A binder for this site on the IS5 family transposase from Pseudomonadota faces a mixed chemical surface. Nonpolar side chains lie among acidic and basic ones across several helices and loops, so a partner has to cover the greasy parts without stripping water from charges it cannot satisfy.

Target sequence: MAKALLPDDLWALIQPLLPAYRPSPKGGRPRIDDRAALTGILFVLKTGLPWEYLPRELGCGSGMSCWRRLHAWQQAGVWQRIHDAMLQHLREYDQIQWERASVDSASVPSPLGGQHTGPNPTDRGKLGCKHHLLVDQRGLPLVASISGAQVHDSRMLIPLLEAVPSVAGLAGRPRKRPAKLHADKAYASRAHRAWLRSRGIAPRKARYGIESRERLGKWRWVVERTLGWLHRFRRLRIRYERRADIHQAFLSLACILICWRYIQRFC

The starting design is an 81-residue minibinder: MDYEDYFYDENGKLSLEKAMENFIDLLDLMEEGVENGDEDKLAEARDIIKSNPIMRKLFEALEKAGYFSDDAVEFFRSVLQ

Predicted structure:
Amino acid sequence: MAKALLPDDLWALIQPLLPAYRPSPKGGRPRIDDRAALTGILFVLKTGLPWEYLPRELGCGSGMSCWRRLHAWQQAGVWQRIHDAMLQHLREYDQIQWERASVDSASVPSPLGGQHTGPNPTDRGKLGCKHHLLVDQRGLPLVASISGAQVHDSRMLIPLLEAVPSVAGLAGRPRKRPAKLHADKAYASRAHRAWLRSRGIAPRKARYGIESRERLGKWRWVVERTLGWLHRFRRLRIRYERRADIHQAFLSLACILICWRYIQRFC
Amino acid sequence: MDYEDYFYDENGKLSLEKAMENFIDLLDLMEEGVENGDEDKLAEARDIIKSNPIMRKLFEALEKAGYFSDDAVEFFRSVLQ
Repeated sequence: MAKALLPDDLWALIQPLLPAYRPSPKGGRPRIDDRAALTGILFVLKTGLPWEYLPRELGCGSGMSCWRRLHAWQQAGVWQRIHDAMLQHLREYDQIQWERASVDSASVPSPLGGQHTGPNPTDRGKLGCKHHLLVDQRGLPLVASISGAQVHDSRMLIPLLEAVPSVAGLAGRPRKRPAKLHADKAYASRAHRAWLRSRGIAPRKARYGIESRERLGKWRWVVERTLGWLHRFRRLRIRYERRADIHQAFLSLACILICWRYIQRFC
Repeated sequence: MDYEDYFYDENGKLSLEKAMENFIDLLDLMEEGVENGDEDKLAEARDIIKSNPIMRKLFEALEKAGYFSDDAVEFFRSVLQ
């Protein structure tokens, strides 16, 4: 199968969720086509190529035009809207496995610094950014967010779970919470366990005294695998964006592409 | 393979699908070859990079941006000699 970055059927799902283009009444030059801009953005995400090196021969306009579109769509909430639509589609086919979720994080270098960057204690204090990920039982990305590398993982648990979108599609109320949450010891305070139980979420693993603690659990492996998939997108291996919103846009887009793979496989 | 083979279809028309696939595949080929010590993949990557000036320019940009491991940088610089 061709490895097209933006195949026609993916574009058909995305296009209705983009804002309508209105030419400037002041008579400026028309903006590049939305599909071309999205293709240039995806090329940069996958290759890591600096924006200035985006070849004009690809027909995606300049790197700056693509960057401006990435930013405008982030400010308009487009990436979150697309991710939610992908999850809605998967829910309609009963392909989100809510019984178990897993949470983990991974750090990447952020050598230029910026918003939500900070010294990475495991990398001699070099500036870094954390990617925090919550996945369902199969590793489907439900929520992804960023923090500075110095932020302890436990501080992100509640924000991640509160960010889980309401996903309609089947009879009954939209599902917003997992039944069970698998997390390592970094997430395992008594206060966090009490908070989870008060929301009807059973905390799993990371309790001291379980003899299999040093084995990588099946469910933790699932979230680590999805973090690994996210980091196959080269723009997510090193964060060069000083703006947190632009880096978040790349992270959200990578999650969208992973959700698209689940749609292709299970729907 | 030269620049046109990586970006243009057999009819000489620009193909975004071909360009994306071929450049990403070349990056993967080199990185897998370095990571796994796979001399066949490294030889193939070397031949493509040496024969394609646009690919060399793009790889130089990625090297300067720090995306390559130390071993990949060493391999890439050996290709340029």

All structures here are computed rather than measured, and every effect on binding is a prediction drawn from them. Each variant is compared with the baseline, meaning the best design so far. At first this is the starting design, which cannot be placed reliably on the target.

## Variant 1: L16N/L27R/E31L/A61L

L16N/L27R/E31L/A61L is predicted to make binding weaker. Binder helix 2 trades two leucines for polar residues and a glutamate for leucine, while a small alanine in helix 4 becomes bulkier. Neither design docks convincingly, so contacts cannot explain the loss or assign it to one swap. The starting design remains the baseline.

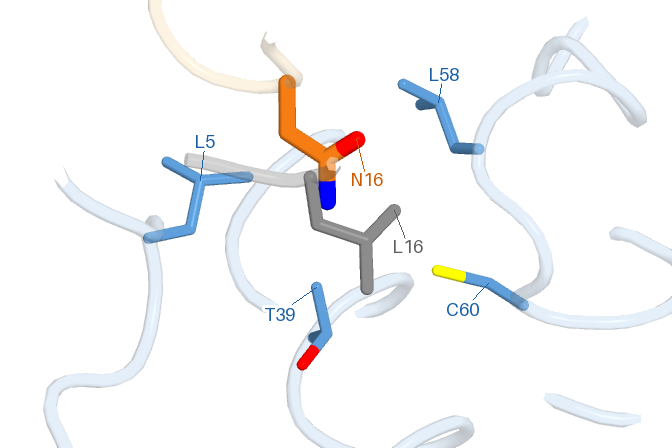
L16N is shown with target L5, T39, L58 and C60, with the old side chain in gray, the new one in orange and target residues in blue. These views use one predicted model apiece and draw its polar contacts as dashes; the description keeps to bonds found in a majority of the models.

## Variant 2: L62Q

L62Q seems to diminish modelled affinity. It puts a polar amide in place of a leucine in binder helix 4. Lost hydrophobic packing is a plausible cause, although there is no dependable pose on which to check it. The swap is dropped.

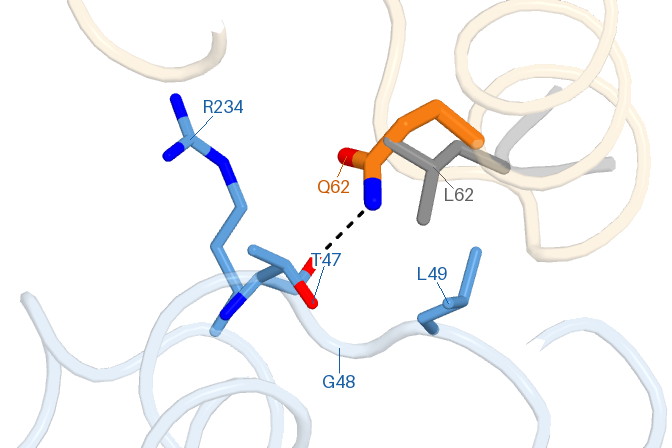
L62Q is shown with target T47, G48, L49 and R234.

## Variant 3: D25T

Set against the baseline, D25T is predicted to perform about equally. Removing this negative charge from binder helix 2 leaves the placement as uncertain as before, and D25 stays.

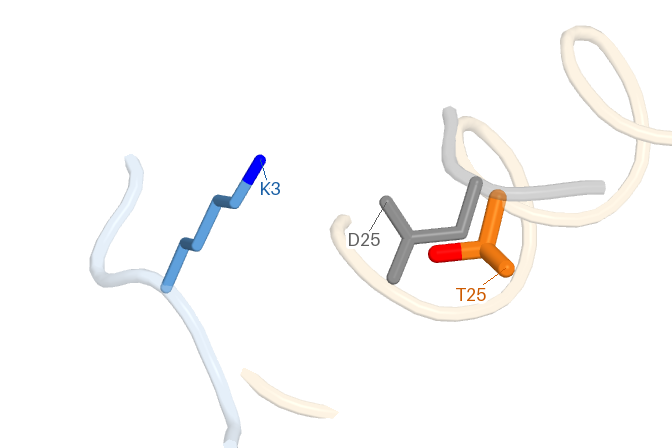
D25T is shown with target K3.

## Variant 4: I24K

I24K makes computed binding weaker. A branched hydrocarbon in binder helix 2 becomes a flexible cation, which would be costly to bury. That explanation is only an inference, since neither design settles on the target. I24 is retained.

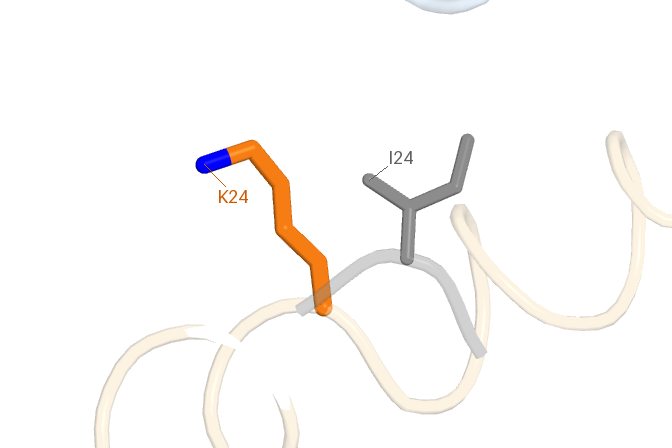
I24K is shown with the old binder laid onto the new pose, and no target residue is near enough to draw.

## Variant 5: A19R/Y67F

A19R/Y67F seems to leave predicted affinity roughly intact. The variant does, however, adopt a defined pose. Binder R19, in helix 2, hydrogen bonds to the backbone of target E57 and rests against target L58, while the binder's loop residue F67 lies against target G48, R235 and Y240. These plausible contacts bring no clear advantage, and neither swap is kept.

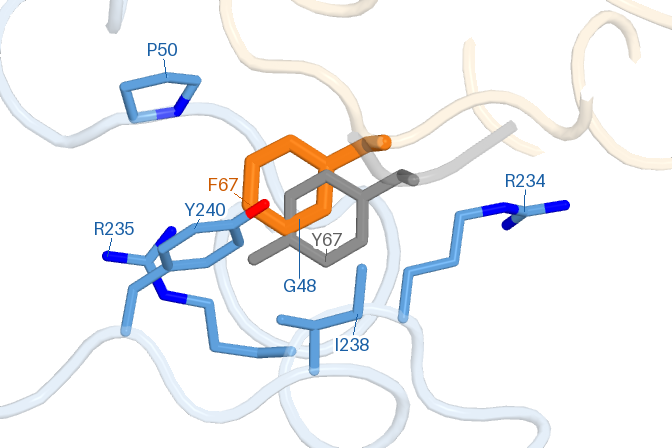
Y67F is shown with target G48, P50, R234, R235, I238 and Y240.

## Variant 6: E17L/Y67R

E17L/Y67R is predicted to outperform the baseline. Where the starting design has no settled contacts, binder L17 in helix 2 now meets target L5, a natural nonpolar pairing. Binder R67 hydrogen bonds to the backbone of target G48 and lies along target P50 and Y240. Arginine can donate to a carbonyl while its long side chain packs against rings, which may offset the nearby like charge of target R235. The two contributions cannot be separated, and both swaps enter the new baseline.

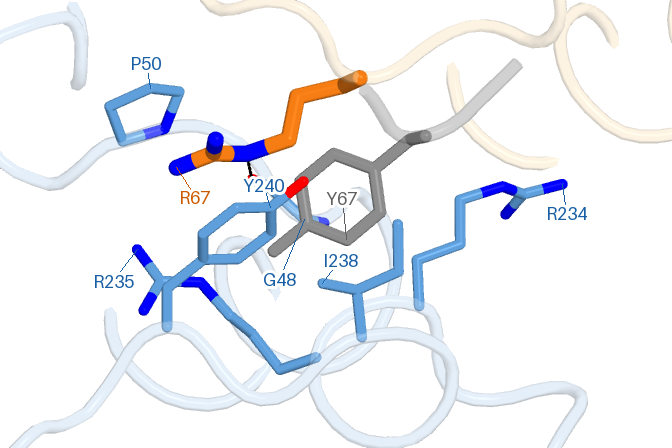
Y67R is shown with target G48, P50, R234, R235, I238 and Y240.

## Variant 7: N22K/R67F

N22K/R67F is expected to make binding weaker. Binder N22, in helix 2, has no lasting target contact, whereas R67 makes a hydrogen bond to target G48 that a phenylalanine side chain cannot. The variant loses its defined pose. The missing bond may contribute, but F67 is compatible with docking in variant 5, so the added lysine may also matter. Both swaps are discarded.

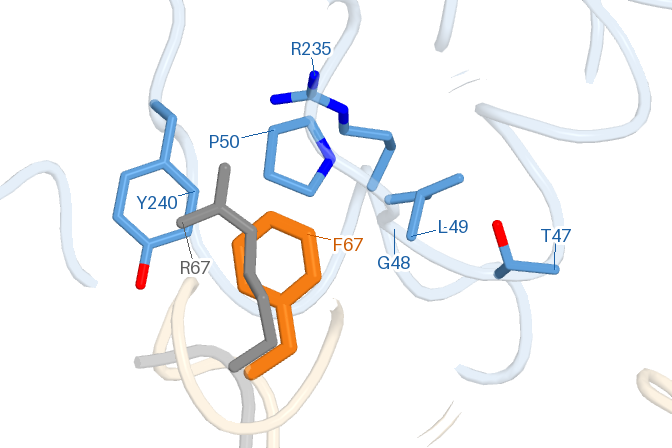
R67F is shown with target T47, G48, L49, P50, R235 and Y240.

## Variant 8: M20A/K50R

M20A/K50R appears to leave computed affinity about the same. Binder M20, in helix 2, reaches target L5, T39, F43 and L58, while the shorter alanine keeps only F43 and L58. Position 50 in binder helix 3 makes no persistent contact with either side chain. Elsewhere, binder D25 gains a hydrogen bond to the backbone of target A2, perhaps compensating for the lost packing. The baseline is unchanged.

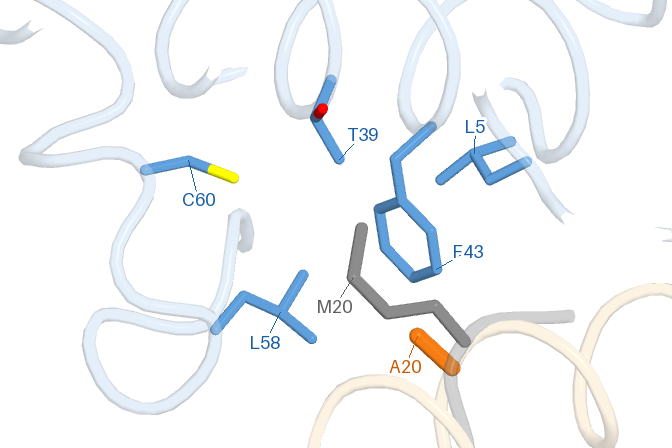
M20A is shown with target L5, T39, F43, L58 and C60.

## Variant 9: F23Y/D25M

F23Y/D25M underperforms the baseline in the predictions. In binder helix 2, F23 sits against target F43 and T47, while D25 has no consistent partner. After the swaps, no reliable pose remains. Burying the tyrosine hydroxyl without a hydrogen bond is one possible penalty, though an effect of M25 cannot be excluded. Neither swap is carried forward.

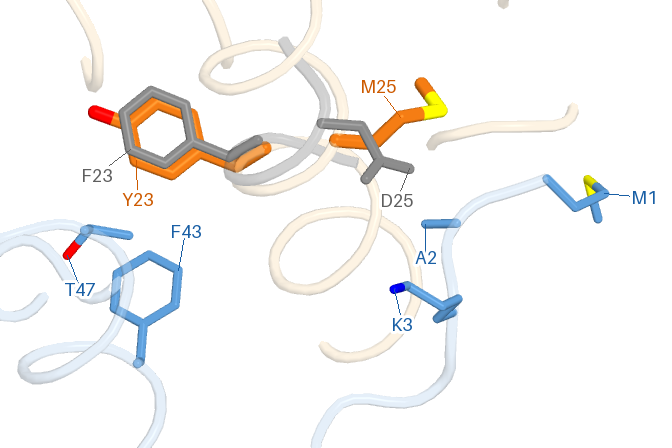
F23Y/D25M is shown with target M1, A2, K3, F43 and T47.

## Variant 10: L62Q

L62Q, now applied to the baseline from variant 6, again makes predicted binding weaker. Here binder L62 can be seen packing against target L49, and with glutamine the docking becomes uncertain. This lone swap is unfavorable in two backgrounds, which suggests that the position needs nonpolar character. L62 stays.

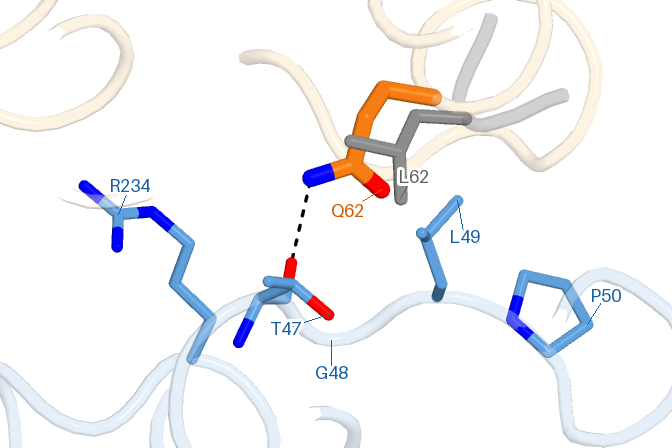
L62Q is shown with target T47, G48, L49, P50 and R234.

## Variant 11: F7I/L16P/L17R/L58V

F7I/L16P/L17R/L58V seems to enhance modelled affinity greatly. Position 7, in binder helix 1, has no stable target contact before or after. In helix 2, binder L16 touches target E57 and L58, whereas P16 keeps only the latter, and R17 gives up the contact between L17 and target L5. In helix 4, binder L58 touches target P55, and its replacement V58 reaches target F43 and L49 as well. Binder K57 also gains a salt bridge to target E57, while binder I24 loses contact with target T47.

The new salt bridge may help, and proline may restrain the backbone early in helix 2, but this variant isolates no single cause. All four swaps pass into the baseline.

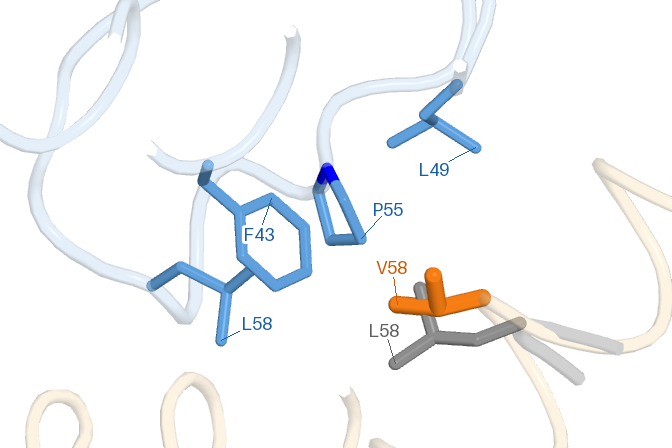
Binder swap L58V is shown with target F43, L49, P55 and L58.

## Variant 12: R17F/E21F/D28Q/K64I

R17F/E21F/D28Q/K64I is predicted to fall far short of the baseline. Binder R17 has no regular partner, and K64 in helix 4 only grazes target Y53. The helix 2 acids are more involved: binder E21 lies against target K3, A4 and L5 and hydrogen bonds to the L5 backbone, while binder D28 forms a salt bridge with target R234. A phenylalanine side chain cannot accept that hydrogen bond, and glutamine lacks the charge, which may explain why the variant has no clear placement. The set is rejected.

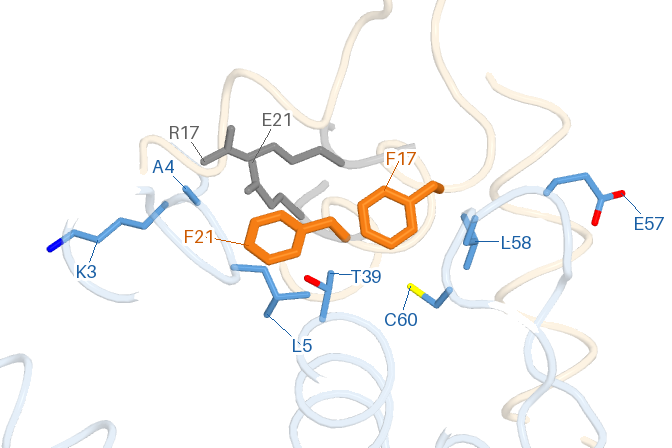
R17F/E21F is shown with target K3, A4, L5, T39, E57, L58 and C60, with the variant laid onto the earlier design's pose.

## Variant 13: E31Y/L62Y/K64Y/R67I

E31Y/L62Y/K64Y/R67I makes computed binding much weaker. In the baseline, binder E31 forms salt bridges with target R234 and R237, L62 meets target L49, K64 brushes target Y53, and R67 bonds to the backbone of target G48. The swaps remove the acid and the arginine donor while adding aromatic bulk, and the variant no longer docks reliably. Any of these changes could contribute, and none is kept.

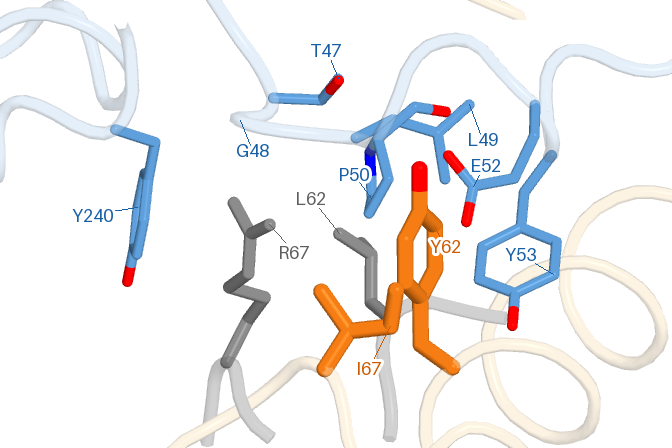
L62Y/R67I is shown with target T47, G48, L49, P50, E52, Y53 and Y240, with the variant laid onto the earlier design's pose.

## Variant 14: V58L

V58L appears to enhance predicted affinity by a large margin. It restores the original leucine in binder helix 4. Valine touches target F43, L49 and P55, and leucine only L49 and P55, so the list of partners does not explain the gain. Leucine may fit more snugly, and it generally suits a helix better than beta-branched valine. The result also suggests that variant 11 owes its advance to its other swaps. V58L is kept.

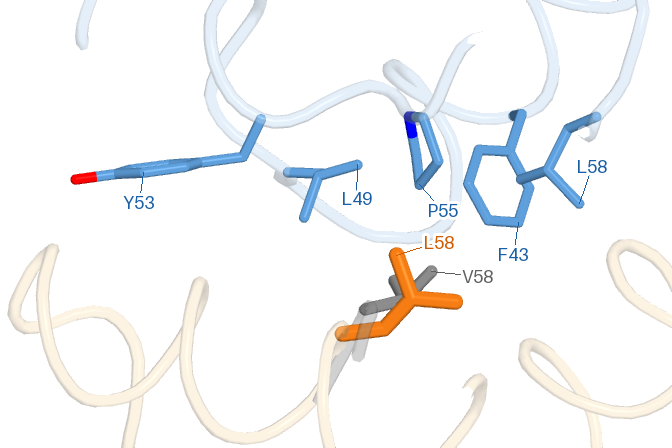
Binder swap V58L is shown with target F43, L49, Y53, P55 and L58.

## Final design and site preferences

Variant 14 is the best design overall: MDYEDYIYDENGKLSPRKAMENFIDLLDLMEEGVENGDEDKLAEARDIIKSNPIMRKLFEALEKAGRFSDDAVEFFRSVLQ

It differs from the start by F7I/L16P/E17R/Y67R, has a confidently modelled interface and is predicted to bind far better.

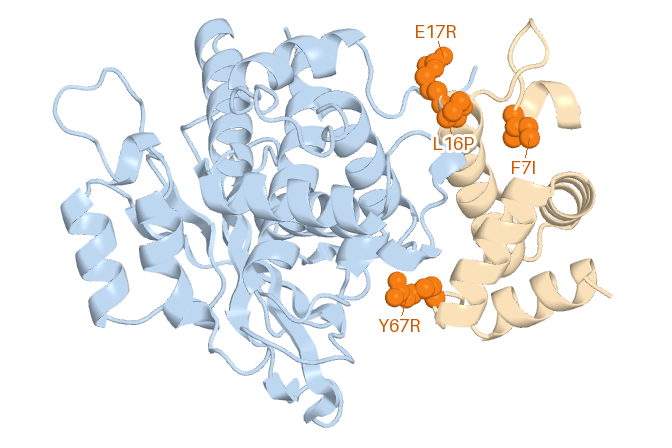
The final complex is shown with the target in pale blue, the binder in pale orange and side chains that differ from the start as orange spheres.

The predictions favor a nonpolar face built from binder helices 2 and 4. On helix 2, P16, M20, F23, I24 and L27 together cover target L5, F43, T47 and L58, with position 20 apparently tolerating a smaller side chain. On helix 4, L58 and L62 meet target L49, while the small A61 and A65 fit against target Y53 and P50, respectively. Leucine at binder positions 58 and 62 and isoleucine at 24 have the most direct support, from single swaps.

Around this face, the favored design supplies matched polar groups: acids at binder 28 and 31 for the target's R234 and R237 patch, lysine at 57 for target E57, glutamate at 21 for the backbone of target L5, and arginine at 67 for the backbone of target G48.

The predictions argue against lysine at binder position 24, glutamine at 62 and valine at 58. More tentatively, because these swaps occur only in combination, they discourage adding a hydroxyl to binder F23 or replacing binder E21, D28, E31 or R67 with uncharged side chains.